# Mutating a helical minibinder against a C-type lectin domain

The target was a C-type lectin domain-containing protein from Percomorphaceae. All structures here were computed, and every effect on binding comes from a calculation rather than an experiment.

Target sequence: RGTWRTKSCRGFGVNSPEVMMFCPAGWLMFDSSCYEFSNWTRSWDDSRIECRKSGADLVIINSPKEQEFLYKMFKHNSWMGLSDRDSERNWKWVDGSPVSVKYWRDNQPDNGGGNSKYGEEDCGAFEVLENKDKNWNDLNCDQQQHWICEKRALVFNEK

Starting binder: MISFEEFLKKYKKKLKDALEEAEKKGKFDKKEVRKAFVKIKNELQEYFFELMLSDDDVDLDKMIEQNDEITKLKEEAEELVKQ

Folding the sequences together gives this model.
């Protein structure tokens, strides 16, 4: 059973006991990141602006542990830091990195197969569905959704 | 598994005791304060791993409210460390 629950997931490595990490009030820490969960709904762009006001950005999901944490913790459909607006059907995270793990609702989007699905919806949302492994959806970026912000936990490393 | 409230109560006491001991020594002992905060970070990570494996429901608003009490203690400790 190759789950994220292995010994490599129990905080060995980057989470050494000598490193003091913290998140500000209103944020929860998980796996060296701080997460804030919105009380409102906004468009994708306005949600991103709210995250950036706190030195954060919309959440990037790049591991199964992170997917499971967010699915467990927040029960509102939420914007993620995922869009294809810069390049049609080329989904990227807000930090410019490509999508490495994928939890889309269906086999969409295609890679330019020339049908009406191509280029329709531009922003990624994390949705409250029964299947935690297929809960990402592409939506019009002007829709009003909750959102999740992520930033790195602050590290004090004094020796 | 214990509630998040019970989990945090234990560590709030440890943090307060560490701050009080540092003050009693006449010179603030930053190492003991840092050790206490590192310990709670590690234990919090373990708590969340166990929570994700459990069937327990999550009350996120309550968890954030309770976590903010720890954040306030950390901010107090940081001010003392600066001096």
């Amino acid at each position: 059973r190759g789950t994220w629950r292995t010994k490599s997931c129990r905080g060995f490595g980057v989470n050494s006991p000598e490193v003091m990490m913290f998140c500000p009030a209103g944020w929860l820490m998980f796996d060296s990141s701080c997460y804030e969960f919105s009380n409102w709904t906004r468009s994708w762009d306005d949600s991103r602006i709210e995250c950036r006001k706190s030195g954060a950005d919309l959440v990037i999901i790049n591991s199964p542990k992170e997917q499971e944490f967010l699915y467990k913790m927040f029960k509102h459909n939420s914007w993620m830091g995922l869009s294809d607006r810069d390049s049609e059907r080329n989904w990227k995270w807000v930090d410019g990195s490509p999508v490495s793990v994928k939890y889309w609702r269906d086999n969409q989007p295609d890679n330019g197969g020339g049908n009406s699905k191509y280029g329709e919806e531009d922003c990624g949302a994390f949705e409250v569905l029964e299947n935690k492994d297929k809960n990402w959806n592409d939506l019009n970026c002007d829709q009003q959704q909750h959102w999740i912000c992520e930033k790195r936990a602050l590290v004090f490393n004094e020796k | 598994m214990i509630s998040f409230e019970e989990f945090l109560k234990k560590y709030k006491k440890k943090l307060k005791d560490a701050l009080e001991e540092a003050e009693k020594k006449g010179k603030f002992d930053k190492k003991e304060v840092r050790k206490a905060f590192v310990k709670i970070k590690n234990e919090l990570q373990e708590y969340f791993f166990e929570l994700m494996l459990s069937d327990d429901d999550v009350d996120l608003d309550k968890m954030i409210e309770q976590n903010d009490e720890i954040t306030k203690l950390k901010e107090e400790a940081e001010e003392l460390v600066k001096q």

The 83-residue binder met the target with its second and third helices and the loop between them. Helix 2 ran from target V19 and M20 past M29 and F30 to the target helix bearing F69, K72 and M73. The binder's loop held target K72 through backbone hydrogen bonds. Helix 3 returned across target F37, L28 and F22 to F156, with binder N67 and D68 hydrogen-bonded to the backbone of target W27 and G26.

A script chose the mutations, building each candidate on the best design so far, called the current lead.

## K41E+F49Y

K41E+F49Y produced tighter predicted binding than the starting design. In helix 2, K41 had rested against target M21 and M29, and F49 against target F30 and K65. E41 only grazed M29, and Y49 only grazed F30 and K65.

Binder Q45 and F48 also lost contacts, but helix 3 gained some: T71 reached target F22, and K74 met target F156 and hydrogen-bonded to the backbone of target M21. The benefit may therefore have arisen away from the mutated sites. This candidate became the current lead.

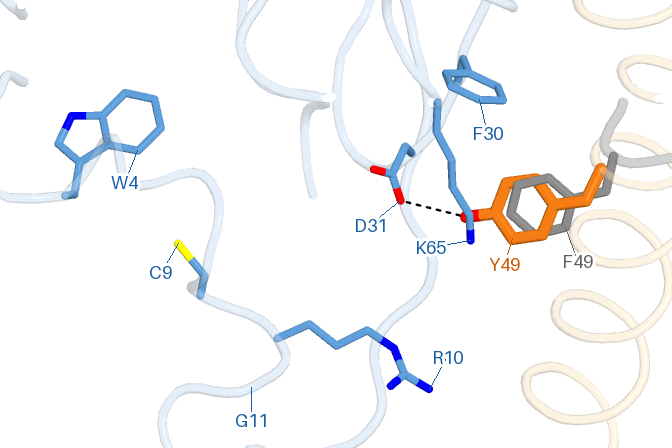
F49Y near target F30, D31 and K65, with the old side chain gray, the new one orange and target residues blue. Each close-up shows one of several predicted models, with close polar atoms joined by dashes; the text goes by what most predictions agree on, which may be fewer bonds.

## E41I+K74F

With E41I+K74F, predicted binding deteriorated against the current lead. I41 settled on target M20. In helix 3, F74 lay against target M20, F22 and F156, but a phenyl ring cannot form the hydrogen bond that K74 had made to the target M21 backbone.

The binder shifted, and its F37, T71 and E75 lost contacts. Although Q45 picked up a bond to M21, losing the lysine plausibly cost more than the new contacts returned. The pair was dropped.

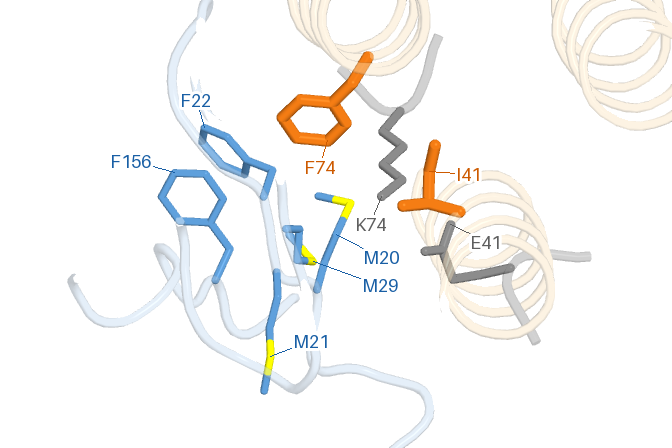
K74F and E41I among target M20, M21, F22 and F156.

## L51E+D56S

After L51E+D56S, the modelled interface was about as stable as before. L51, late in helix 2, had made a backbone hydrogen bond to target K72, whereas E51 had no lasting contact. In the loop, S56 kept the backbone bond that D56 had made to K72, a kind of link that needs no particular side chain. The current lead stayed.

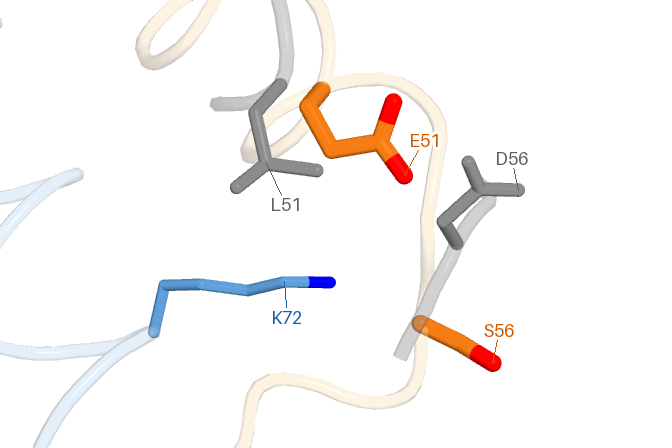
D56S and L51E near target K72, with the old binder laid onto the new pose.

## N67E+K74V

Following N67E+K74V, the target was predicted to be bound far worse, and no reliable pose emerged. In helix 3, N67 had hydrogen-bonded to the backbone of target W27, and K74 to that of target M21. Neither glutamate nor valine normally donates a side-chain hydrogen bond, so two anchors may have failed together. Both mutations were discarded.

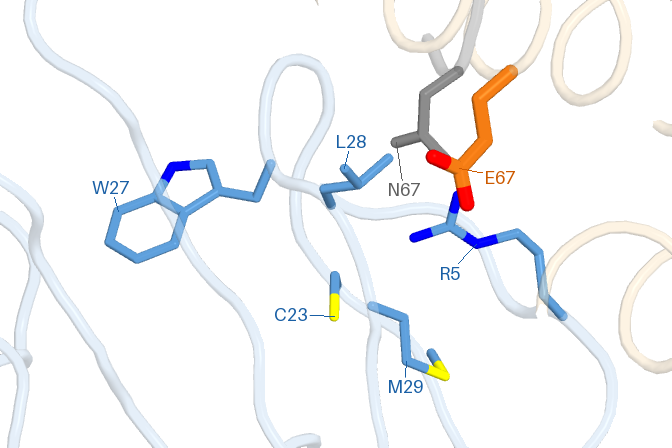
N67E near target W27, L28 and M29.

## R34H+Q45Y

R34H+Q45Y gave predicted binding equivalent to the current lead's. In helix 2, R34 had skimmed target E18, V19 and M20, and Q45 had skimmed target M29 and D31. H34 now rested on M20, and Y45 on M29 and F30. These closer contacts brought no evident benefit, and neither mutation was kept.

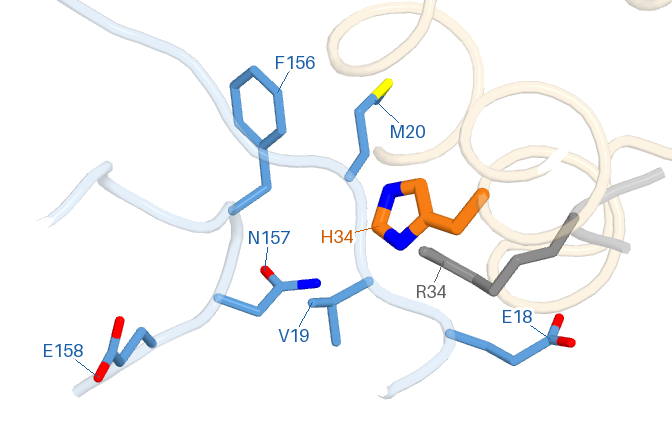
R34H beside target E18, V19 and M20.

## N67V+T71I

With N67V+T71I, predicted binding fell sharply, and the binder could not be placed with confidence. Valine removed the amide that had bonded to the target W27 backbone. One turn along helix 3, isoleucine put a larger, wholly nonpolar group where T71 had touched target F22. The recurrence of position 67 suggested a sensitive site, though crowding at 71 was also possible. The current lead stood.

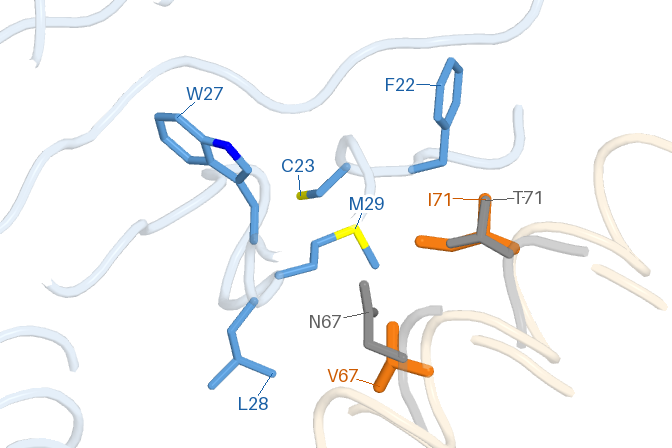
N67V and T71I near target F22, W27 and L28, with the variant laid onto the earlier design's pose.

## I64V+E75I

The interface after I64V+E75I was computed to be about as stable as the current lead's. In helix 3, V64 sat on target G26 as I64 had, and I75 took over the contact of E75 with target F156. Both sites kept their partners despite changes in size or charge, and the pair was set aside.

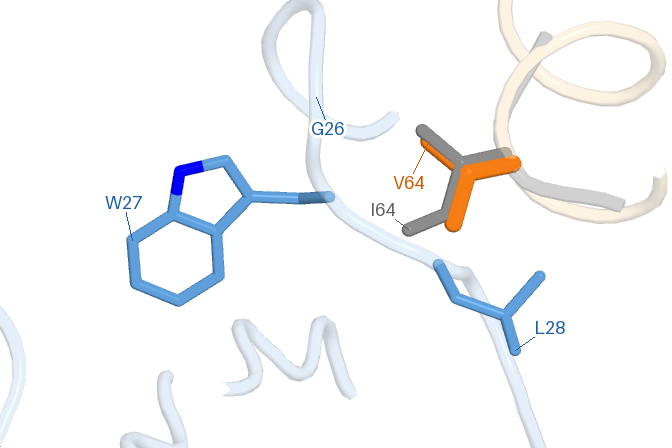
I64V beside target G26, W27 and L28.

## K9E+M63F

Following K9E+M63F, the target was expected to be bound much more weakly, with no dependable pose. K9, in helix 1, had made no regular contact, whereas M63, in helix 3, had lain against target M73. That made M63F the likelier cause, since a rigid ring may not fit where flexible methionine does. Neither mutation went forward.

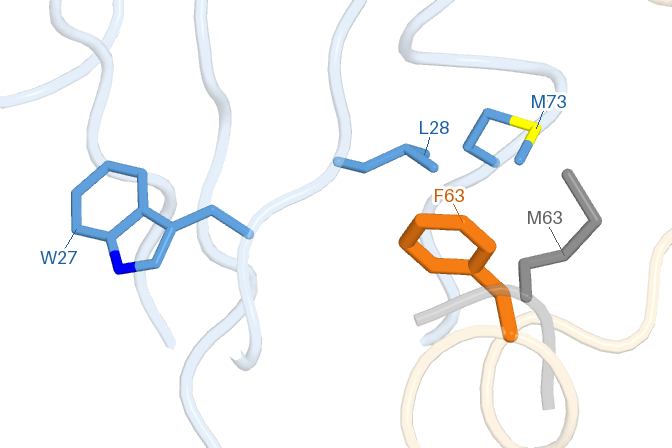
M63F near target L28 and M73.

## Y49N+E75F

Y49N+E75F produced tighter predicted binding than the current lead. Where Y49 had only brushed target F30 and K65, the smaller N49 sat against F30 and hydrogen-bonded to target D31. F75 kept the contact with target F156 and added target F22, placing an aromatic ring against two others.

Binder M63 also reached target L28. Either mutation could have supplied the gain, and both entered the new current lead.

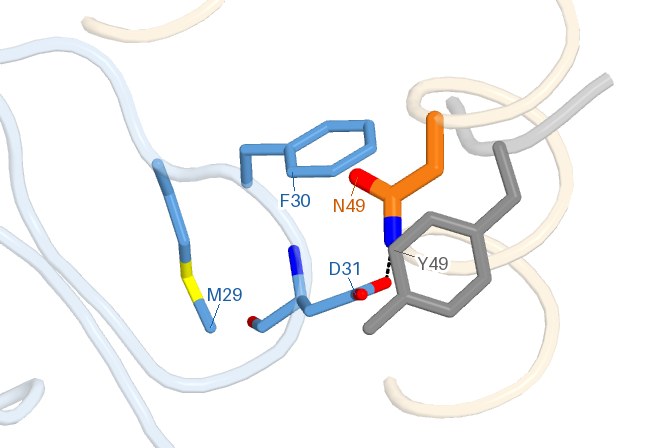
Y49N beside target M29, F30 and D31, with the old binder laid onto the new pose.

## E41Y+L60R+N67Y

With E41Y+L60R+N67Y, predicted binding declined. Y41 stayed on target M20 and added a hydrogen bond to the target M21 backbone. R60, in helix 3, kept the leucine's contacts with target F37, M73 and K75 and bonded to the M73 backbone, but brought a positive charge close to that of K75.

Y67 exchanged the bond to target W27 and the contact with L28 for a contact with M29, while binder M63 lost its hold. Charge repulsion and bulk at 67 were both reasonable suspects. All three mutations were dropped.

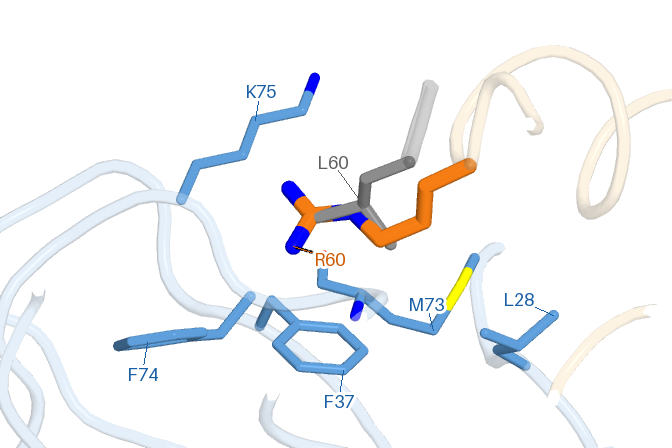
L60R among target F37, M73 and K75.

## V58P+M63A

After V58P+M63A, the modelled interface was more stable. In the loop, P58 lay on target K72 and M73 just as V58 had. A63 retained only a light touch on target L28 and M73, where methionine had packed. Binder V38 gained target M20, and N67 lost its bond to target W27.

These contacts did not explain the improvement. Proline may have stiffened the loop, or alanine may have let helix 3 settle, which would fit the poor result with phenylalanine at 63. This candidate became the current lead.

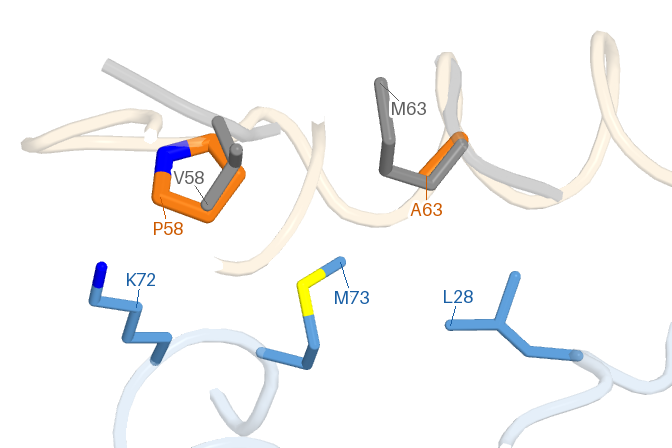
V58P and M63A beside target L28, K72 and M73.

## R34E+N42D

Following R34E+N42D, the target was predicted to be bound worse. In helix 2, R34 had brushed target F156 and N157, and N42 had brushed target V19 and M20. Neither replacement kept a stable contact, although binder N49 and N67 gained hydrogen bonds. Added negative charge may have been unwelcome in a region flanked by target E18 and E158. The pair was discarded.

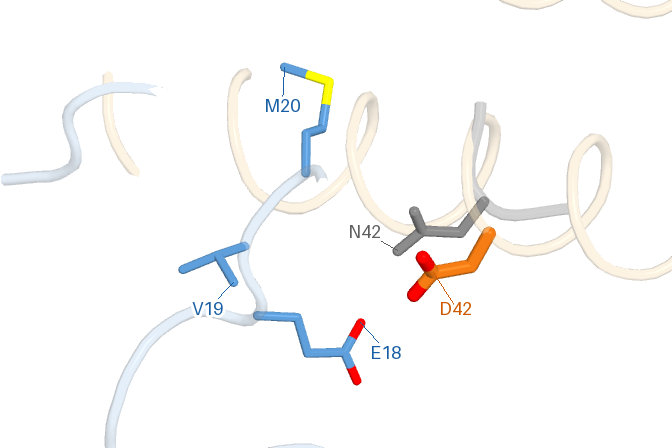
N42D near target E18, V19 and M20.

## Q45D+L60V+F75Q

Q45D+L60V+F75Q left predicted binding about level with the current lead's. D45 loosened the contact with target M29, V60 kept target F37, M73 and K75, and Q75 held target F156 but lost F22. New contacts from binder F48, M52 and N67 may have compensated. The ring at 75 thus appeared dispensable in this combination, but the current lead was retained.

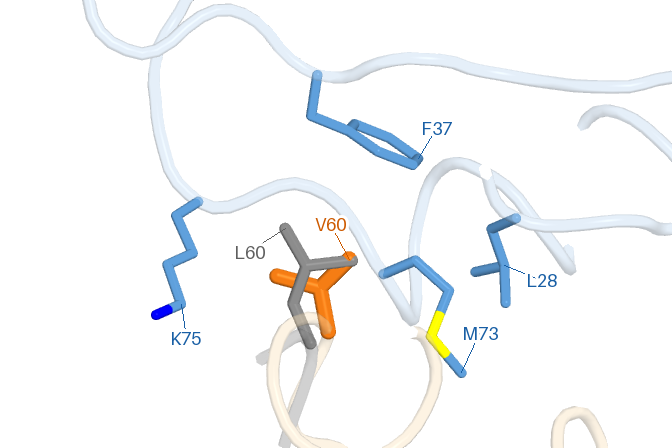
L60V among target F37, M73 and K75.

## D61S+N67Q

With D61S+N67Q, predicted binding held steady. Position 61, in helix 3, stayed clear of the target with either side chain. N67 had touched target L28, and the longer Q67 added both packing and a backbone hydrogen bond at target M29.

Binder N49 also bonded to the M29 backbone, while L60 traded target M73 and K75 for target F74, perhaps offsetting those gains. Neither mutation was carried forward.

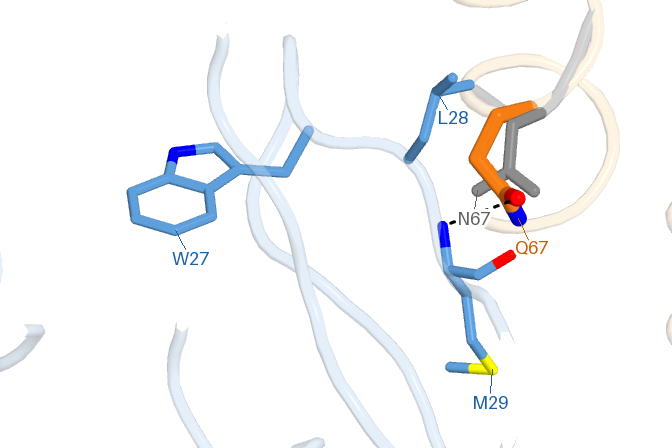
N67Q beside target W27, L28 and M29.

## K9E+E41I+N67Q

The interface after K9E+E41I+N67Q was predicted to be more stable. E9, like K9, stayed off the target. I41 replaced glutamate against target M20, a better chemical match for methionine. Q67 again extended from target L28 to M29, whose backbone bonded to both Q67 and binder N49. Binder V38 gained target P17, while M52 lost target F69.

Because N67Q had been neutral alongside D61S, the gain could not be assigned to it alone. The result also pointed to M63F and K74F as the likelier causes of the earlier setbacks involving K9E and E41I. This candidate became the current lead.

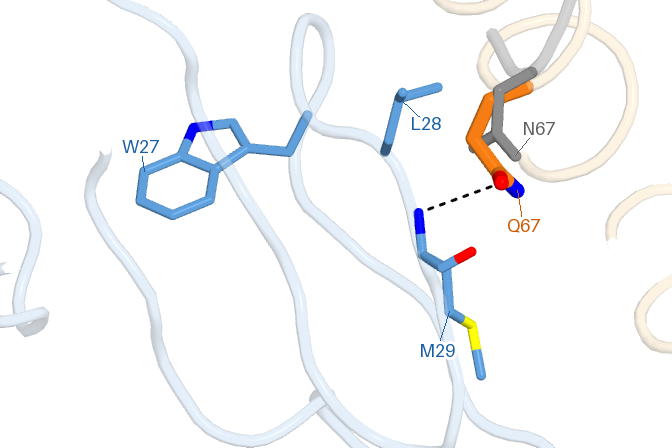
N67Q near target L28 and M29.

## D61R+K74Q

Following D61R+K74Q, the target was expected to be bound less well. R61, like D61, made no lasting contact. Q74 preserved the lysine's bond to the target M21 backbone and its contacts with F22 and F156, and it added M20. The contacts therefore left the decline unexplained, though the lysine's charge or reach may have mattered. The pair was dropped.

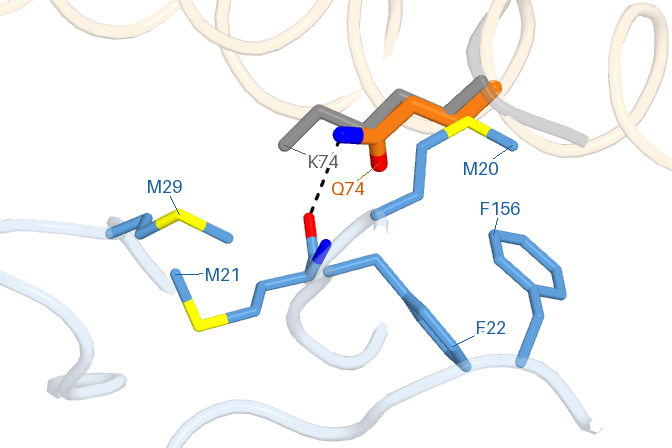
K74Q among target M20, M21, F22 and F156.

## The best design

The best design came from K9E+E41I+N67Q and differed from the start by K9E+K41I+F49N+V58P+M63A+N67Q+E75F. It had a confidently modelled interface and far better predicted binding than the starting design.

Final binder: MISFEEFLEKYKKKLKDALEEAEKKGKFDKKEVRKAFVKIINELQEYFNELMLSDDDPDLDKAIEQQDEITKLKFEAEELVKQ

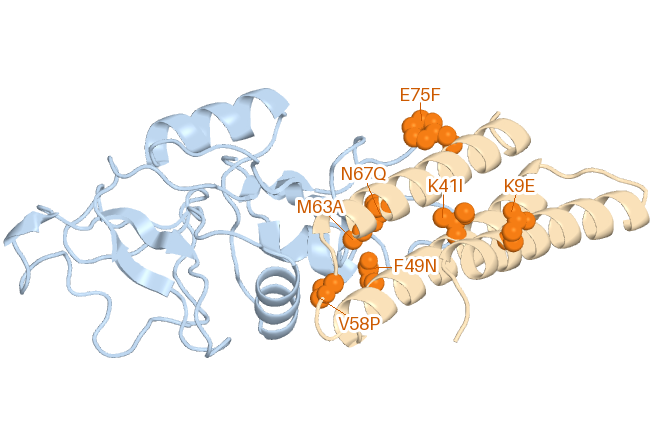
The final complex, with the target pale blue, the binder pale orange and side chains that differ from the start as orange spheres.

## What the target wanted from a binder

The predictions favored nonpolar packing combined with hydrogen bonds to the target's backbone. Binder V38 and I41 covered target M20, while M52, L53, P58 and L60 covered the patch around target F30, F37, F69 and M73. Binder F75 met target F22 and F156, though that position tolerated other side chains.

Among the polar anchors, the predictions favored amides at binder 49 and 67, both bonded to target M29, and lysine at 74, bonded to target M21. Binder D68 held target G26, and the backbone of L53 and D55 held target K72. Position 63 did best with a small side chain, and 60 accepted leucine or valine.

Every candidate that replaced binder K74, or put anything but an amide at 67, fared worse. The predictions also argued against a ring at 63, a positive charge at 60 beside target K75, and acidic residues at 34 and 42 together. Since mutations always came in groups, each of these preferences remained an inference.